The target is a plasmid stabilization system protein of the RelE/ParE family from Collinsella.

Target sequence: MRCWNVMMVRLVISKRAALEISGIAQYLKDELASPGAASSFIQEFRHQAKLACSFPSSHALCPHPELAQRGYRSFRVGRYVAIYSFTDDCLKILHVFHQS

Starting nanobody, numbered sequentially along the chain: QVQLVESGGGMVQPGGSLRLSCAASGFFFEHIVMSWVRRAPGKGPEWVSVIGVPFDQMSYADSVEGRFTISRDNAKNTLYLQMNSLKPEDTALYYCARAIFIRGDYHYDYWGQGTQVTVSS

All structures and binding outcomes here were computed from models of the nanobody with its target, and none was measured.

## Variant 1: Ile100

Phenylalanine in place of Ile100, in the binder's CDR3 loop, left predicted binding essentially unchanged. Both side chains only grazed target Leu19, so the larger ring apparently found little extra surface to cover. The starting design remained the parent, the best design so far and the basis for the next variant.

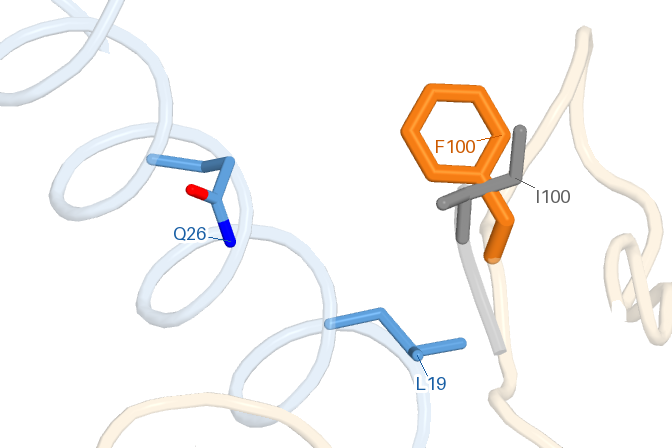
Phenylalanine (new side chain, orange) in place of Ile100 (old side chain, gray), with target Leu19 and Gln26 in blue. The close-ups each come from a single predicted structure, whose polar contacts are dashed; a bond that most other predictions lack is treated as absent in the text.

## Variant 2: Phe55

With aspartate in place of Phe55, in CDR2, predicted binding was far weaker. The parent's ring lay against target Leu11, Ile13, Arg46, Ala49 and Lys50, whereas the variant could not be placed reliably on the target. An acid might seem suited to arginine and lysine, but their long hydrocarbon stems can also line a nonpolar patch, as they probably did here. Phe55 stayed.

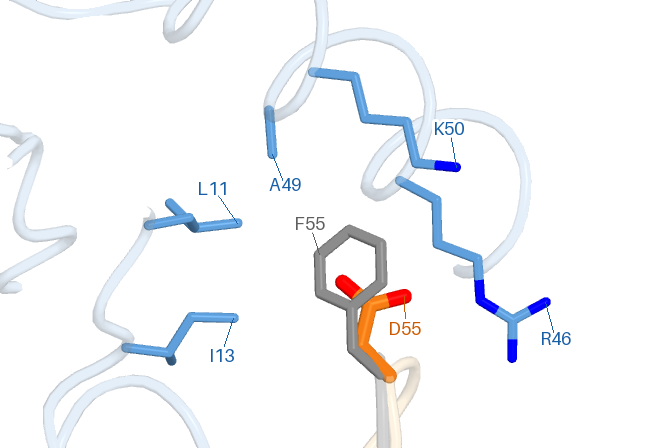
Aspartate in place of Phe55, overlaid on the parent's pose beside target Leu11, Ile13, Arg46, Ala49 and Lys50.

## Variant 3: Ile32 and Pro54

Serine in place of Ile32, in CDR1, together with valine in place of Pro54, in CDR2, was computed to be highly unfavorable. Ile32 had rested on target Gln26. Pro54 had nestled among target Ile13, Ile21, Ile42, Phe45 and Arg46, with a backbone hydrogen bond to Arg46. No dependable complex emerged, and this pair alone could not show which mutation did the harm. The parent was kept.

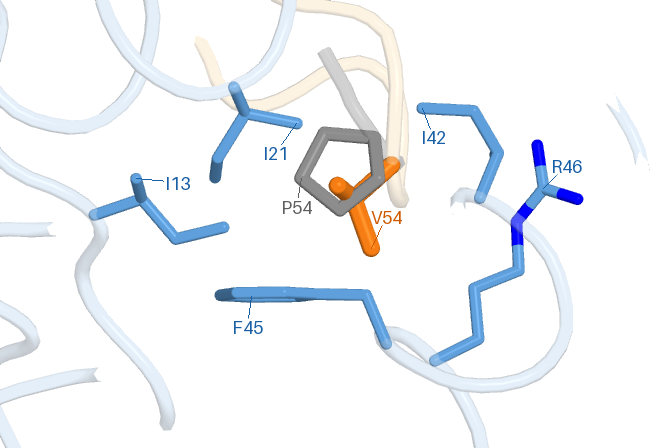
Valine in place of Pro54, with target Ile13, Ile21, Ile42, Phe45 and Arg46.

## Variant 4: Phe55

A nanobody with asparagine in place of Phe55 was expected to be a much weaker binder and was dropped. Its position on the target was uncertain. Asparagine resembles aspartate but is neutral, so charge alone could not explain variant 2. Both more likely suffered from losing the ring that covered target Leu11, Ile13 and their neighbors.

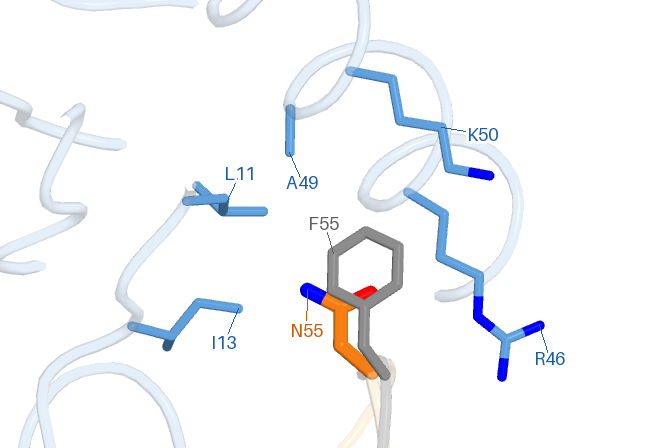
Asparagine in place of Phe55, superimposed on the parent's pose near target Leu11, Ile13, Arg46, Ala49 and Lys50.

## Variant 5: Tyr106

Phenylalanine in place of Tyr106, in CDR3, made no appreciable difference to predicted binding. Either ring leaned on target Leu19, suggesting that the tyrosine hydroxyl added little in this parent. Tyr106 was retained.

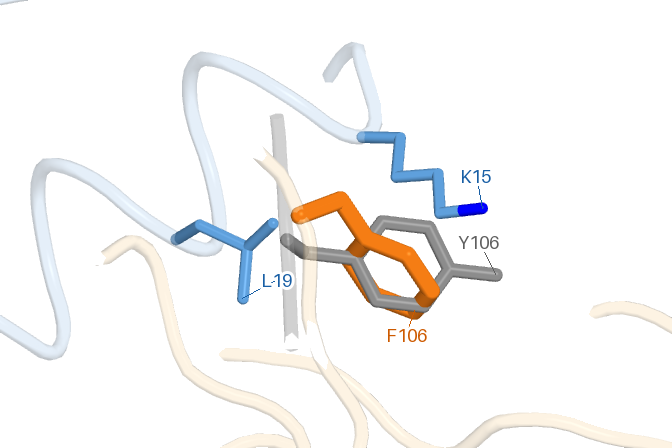
Phenylalanine in place of Tyr106, with target Lys15 and Leu19.

## Variant 6: Phe101

Leucine in place of Phe101, in CDR3, made predicted binding stronger. The ring had touched Arg16, Leu19 and Glu20 on a target helix, while leucine touched only Leu19. Elsewhere, the backbone of binder Gly104 gained a hydrogen bond to target Arg16, and binder Val53 lost contact with target Ala18. The smaller side chain may have let the loop settle better against the helix, which shows why a mutation should be judged beyond its own contacts. This variant became the parent.

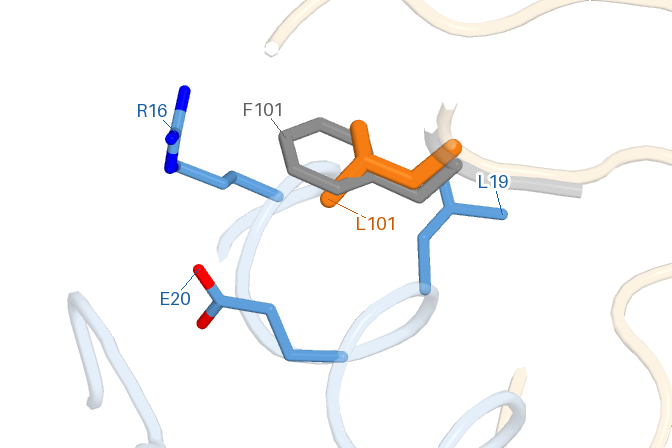
Leucine in place of Phe101, with target Arg16, Leu19 and Glu20.

## Variant 7: Pro54

Tyrosine in place of Pro54 was computed to be strongly unfavorable, and the model gave no trustworthy binding arrangement. Proline is compact and restricts the backbone. Tyrosine probably crowded the hollow formed by target Ile13, Ile21, Ile42 and Phe45, and may have disturbed the backbone hydrogen bond to target Arg46. Pro54 stayed.

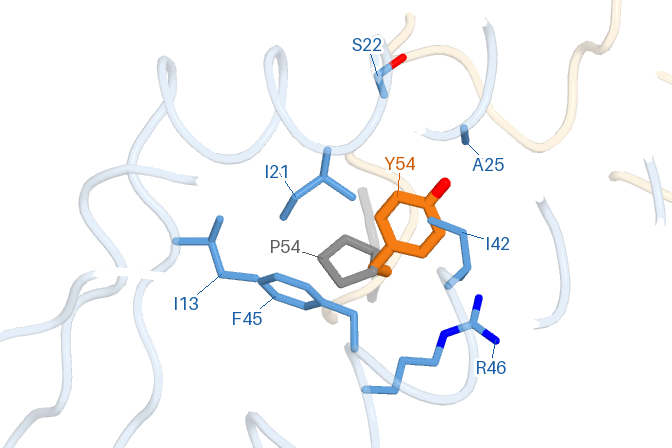
Tyrosine in place of Pro54, laid onto the parent's pose among target Ile13, Ile21, Ile42, Phe45 and Arg46.

## Variant 8: Leu101

With tryptophan in place of Leu101, predicted binding was much weaker. Tryptophan kept the contact with target Leu19 and reached target Arg16, but the hydrogen bond from binder Gly104 to that arginine disappeared. Together with variant 6, this suggested that a bulky ring here interfered with the loop's approach to Arg16. Leucine was kept.

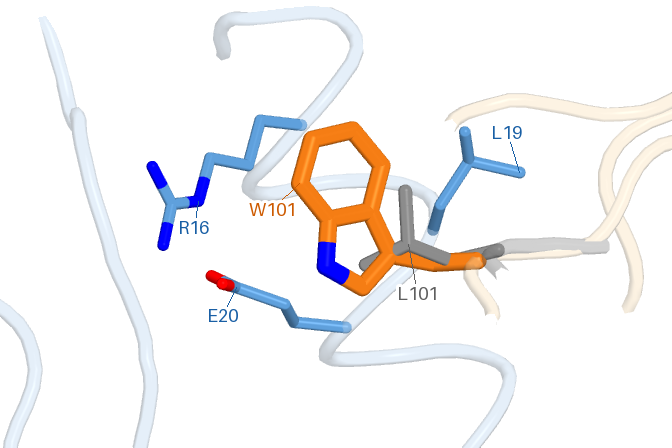
Tryptophan in place of Leu101, with target Arg16, Leu19 and Glu20.

## Variant 9: Gln57 and Ile100

Tyrosine in place of Gln57, in CDR2, and glycine in place of Ile100 gave a design expected to be a far weaker binder. Gln57 had lain against target Ile13, and Ile100 had only brushed target Leu19. The variant had no reliable placement, so contacts could not explain the loss. Tyrosine may have fitted poorly, or glycine may have loosened CDR3. Neither was carried forward.

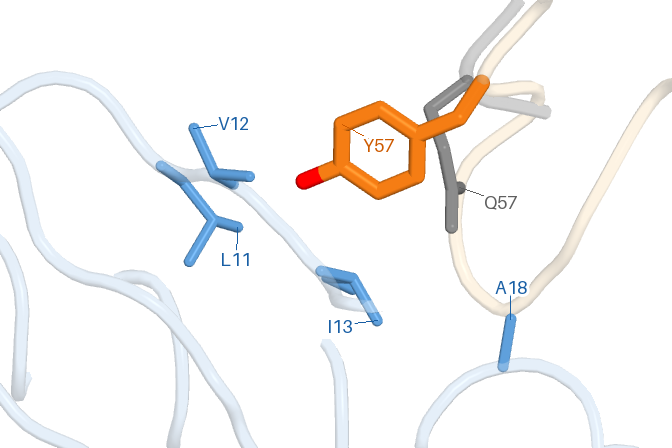
Tyrosine in place of Gln57, with target Leu11, Val12, Ile13 and Ala18.

## Variant 10: Pro54 and Phe55

Combining glycine in place of Pro54 with isoleucine in place of Phe55 made predicted binding far weaker, and no convincing complex formed in the model. The original pair had spanned the target's strand residues Leu11 and Ile13 and its helix around Arg46. Glycine lacks proline's rigidity, and isoleucine, though hydrophobic, lacks a flat ring. Either difference could have mattered, and the parent stood.

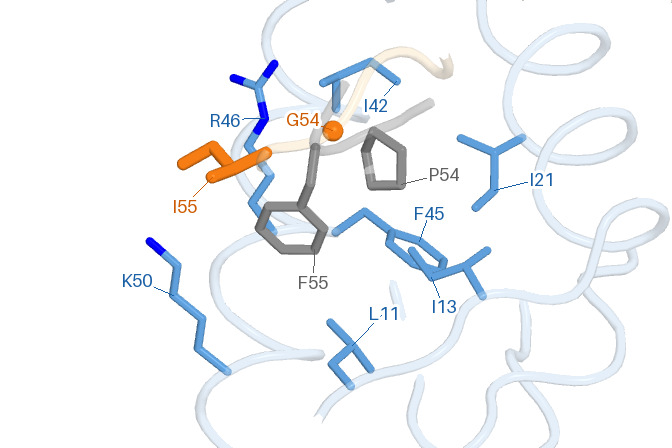
Glycine in place of Pro54 and isoleucine in place of Phe55, overlaid on the parent's pose near target Leu11, Ile13, Phe45 and Arg46.

## Variant 11: Val33 and Leu101

Isoleucine in place of Val33, in CDR1, plus tyrosine in place of Leu101 was computed to be very unfavorable. Val33 had contacted target Ala18 and Leu19, and Leu101 had shared Leu19. Both mutations added bulk beside the same helix, so crowding was plausible, but the uncertain complex could not confirm it or single out either one. Both were discarded.

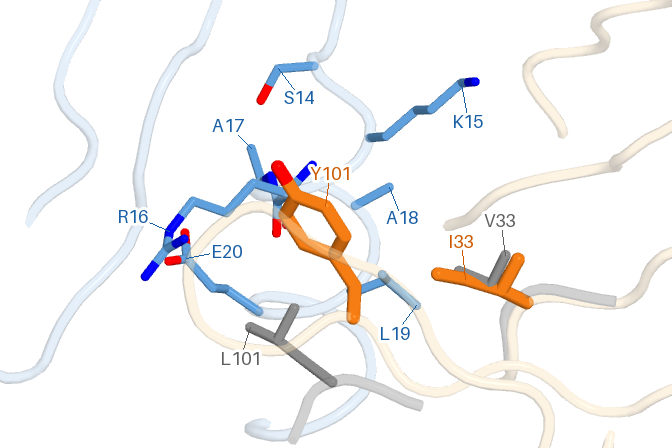
Isoleucine in place of Val33 and tyrosine in place of Leu101, set on the parent's pose with target Arg16, Ala18, Leu19 and Glu20.

## Variant 12: Gln57 and Leu101

With phenylalanine in place of Gln57 and tryptophan in place of Leu101, the nanobody was expected to be a much weaker binder. The old side chains had met target Ile13 and Leu19, respectively, while the new ones could not be located with confidence. Tryptophan alone had been very costly in variant 8, so this pair revealed little about position 57. The parent was unchanged.

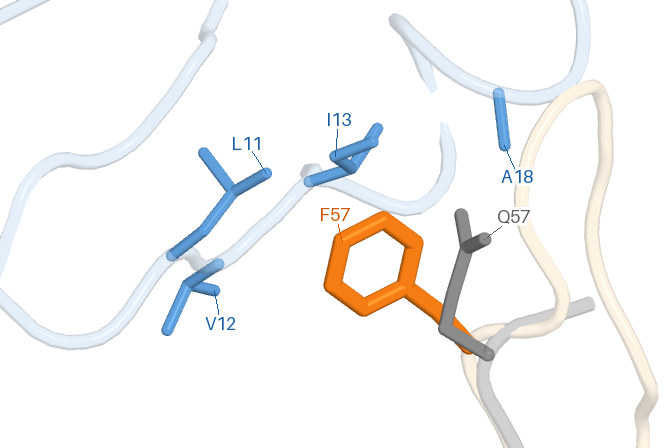
Phenylalanine in place of Gln57, superimposed on the parent's pose with target Leu11, Val12, Ile13 and Ala18.

## Variant 13: His31 and Phe55

Serine in place of His31, in CDR1, along with asparagine in place of Phe55, left predicted binding far weaker and the complex poorly defined. His31 had touched target Ala25 and Ile42, with a backbone hydrogen bond to target Ser22. The asparagine had already caused a large loss by itself in variant 4, so any effect of serine was hidden. Neither mutation was kept.

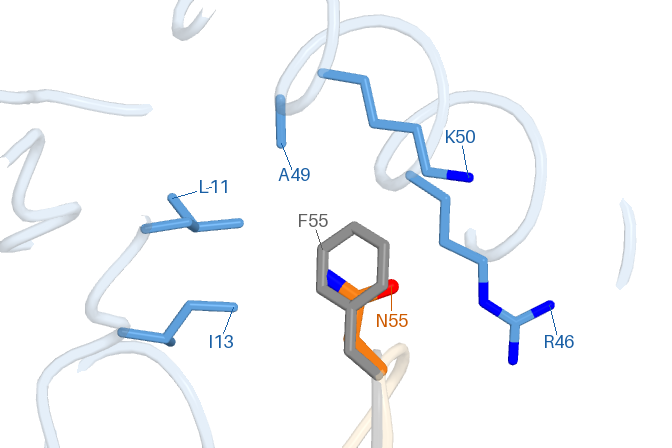
Asparagine in place of Phe55, laid onto the parent's pose beside target Leu11, Ile13, Arg46, Ala49 and Lys50.

## Variant 14: Phe55

Arginine in place of Phe55 was computed to be highly unfavorable, with no credible fit to the target. Arginine is large, so size alone did not seem to satisfy this site. It probably replaced the ring's nonpolar packing poorly while bringing positive charge near target Arg46 and Lys50. Phe55 remained.

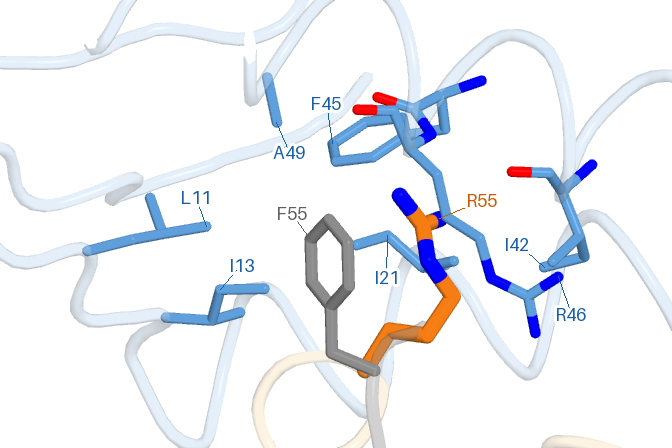
Arginine in place of Phe55, overlaid on the parent's pose among target Leu11, Ile13, Phe45, Arg46 and Ala49.

## Variant 15: Ile32

With serine in place of Ile32 as the only mutation, predicted binding was stronger. Isoleucine had simply rested against target Gln26, whereas serine formed a hydrogen bond with it, and a small hydroxyl plausibly suited that polar neighbor better. Binder Tyr106 also gained a hydrogen bond to the backbone of target Arg16. The result pointed to valine at position 54 as the likely problem in variant 3, although the parents differed. This design, carrying Ser32 and Leu101, became the parent.

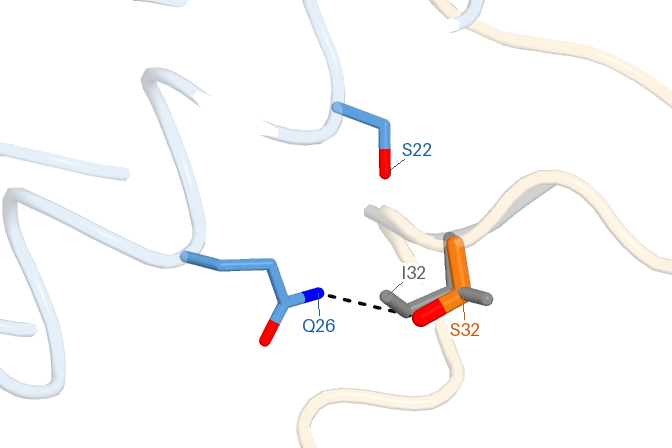
Serine in place of Ile32, with target Ser22 and Gln26.

## Variant 16: Ala99 and Gly104

Proline in place of Ala99 and glutamate in place of Gly104, both in CDR3, were together computed to be about neutral. Proline pressed against target Leu19, which alanine had only skimmed, and glutamate replaced glycine's backbone hydrogen bond to target Arg16 with a salt bridge.

However, binder Tyr106 lost its hydrogen bond to target Arg16, binder Pro54 lost contact with target Ile21, and binder Leu101 lost a contact it had made in this parent with target Glu20. Gains and losses apparently canceled, and the pair was not carried forward.

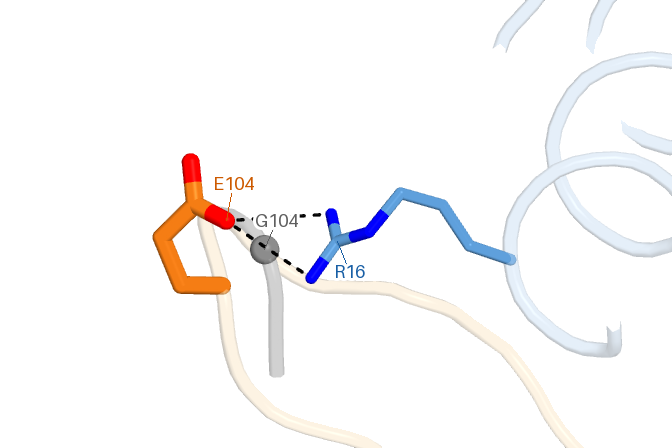
Glutamate in place of Gly104, with target Arg16.

## Variant 17: Ser32 and Phe55

Aspartate in place of Ser32 with glycine in place of Phe55 was expected to give a far weaker binder, and its binding geometry was unresolved. Ser32 had hydrogen-bonded to target Gln26, and Phe55 had covered the patch around target Leu11 and Ile13. Earlier variants made the missing ring the likelier cause, though aspartate was never tested alone here. The parent was retained.

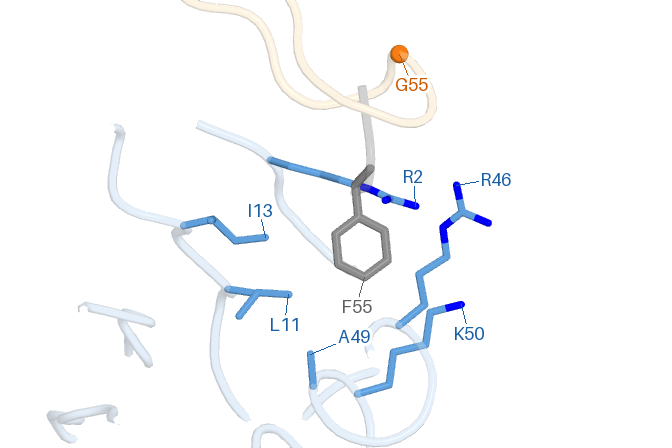
Glycine in place of Phe55, set on the parent's pose near target Leu11, Ile13, Arg46, Ala49 and Lys50.

## Variant 18: Phe28 and His31

Tyrosine in place of Phe28 and phenylalanine in place of His31, both in CDR1, made predicted binding stronger. In the parent, Phe28 had touched target Gln26, Lys29 and Ala38, with a backbone hydrogen bond to Gln26. Tyrosine gave up that bond and Ala38 but reached target Asp30 and hydrogen-bonded to it.

Binder Phe31 kept histidine's contacts with target Ser22, Ala25 and Ile42, and added packing against Lys29 and Ala38 and a backbone hydrogen bond to Gln26. Binder Val53 lost contact with target Ile21. The two rings seemed to cover the helices more fully, though neither could be credited alone. Both were kept.

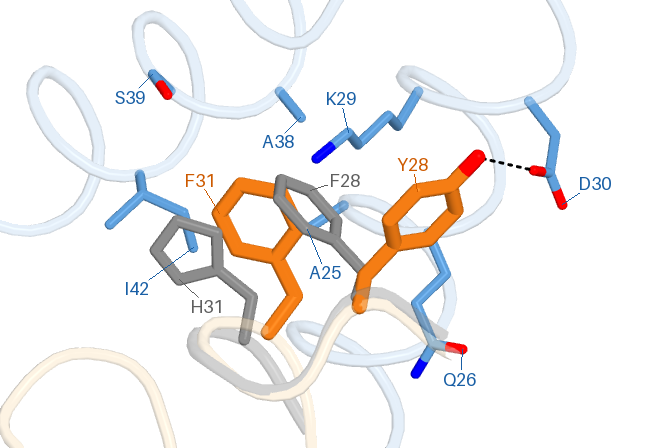
Tyrosine in place of Phe28 and phenylalanine in place of His31, with target Ala25, Gln26, Lys29, Asp30, Ala38 and Ile42.

## The resulting design

Variant 18 was the best overall, with far stronger predicted binding than the start and a confidently modeled interface. It differed from the start at Tyr28, Phe31, Ser32 and Leu101.

Final sequence: QVQLVESGGGMVQPGGSLRLSCAASGFYFEFSVMSWVRRAPGKGPEWVSVIGVPFDQMSYADSVEGRFTISRDNAKNTLYLQMNSLKPEDTALYYCARAILIRGDYHYDYWGQGTQVTVSS

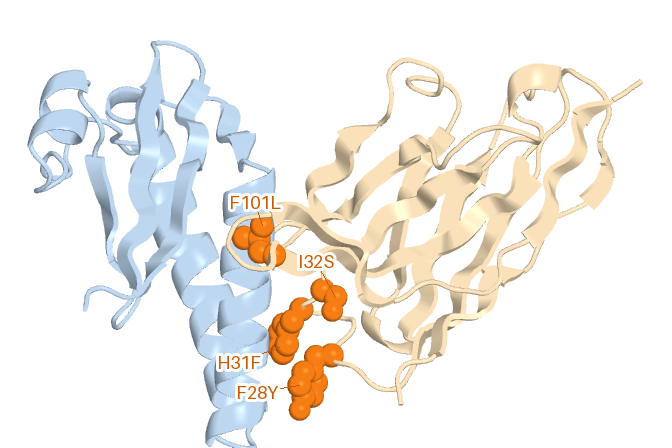
The whole final complex, with the target in pale blue, the binder in pale orange and the side chains that differ from the start as orange spheres.

## What this target wants from a binder

The predictions favored a hydrophobic anchor in CDR2: compact, rigid Pro54 against target Ile13, Ile21, Ile42 and Phe45, and aromatic Phe55 against target Leu11, Ile13, Arg46, Ala49 and Lys50. Binder Gln57 also touched target Ile13, but its requirements were never tested separately.

In CDR1, they favored small, polar Ser32 near target Gln26, and the pairing of Tyr28, hydrogen-bonded to target Asp30, with Phe31 over target Ala25, Ala38 and Ile42. Around target Leu19, the best design placed the nonpolar surfaces of Val33, Leu101 and Tyr106, with the backbone of binder Gly104 bonded to target Arg16.

The predictions argued against polar or charged side chains at binder position 55 and bulky rings at 54 or 101. Every variant that altered Pro54 or Phe55 had far weaker predicted binding, so the favored course was to preserve that pair and adjust size and polarity in the loops around it.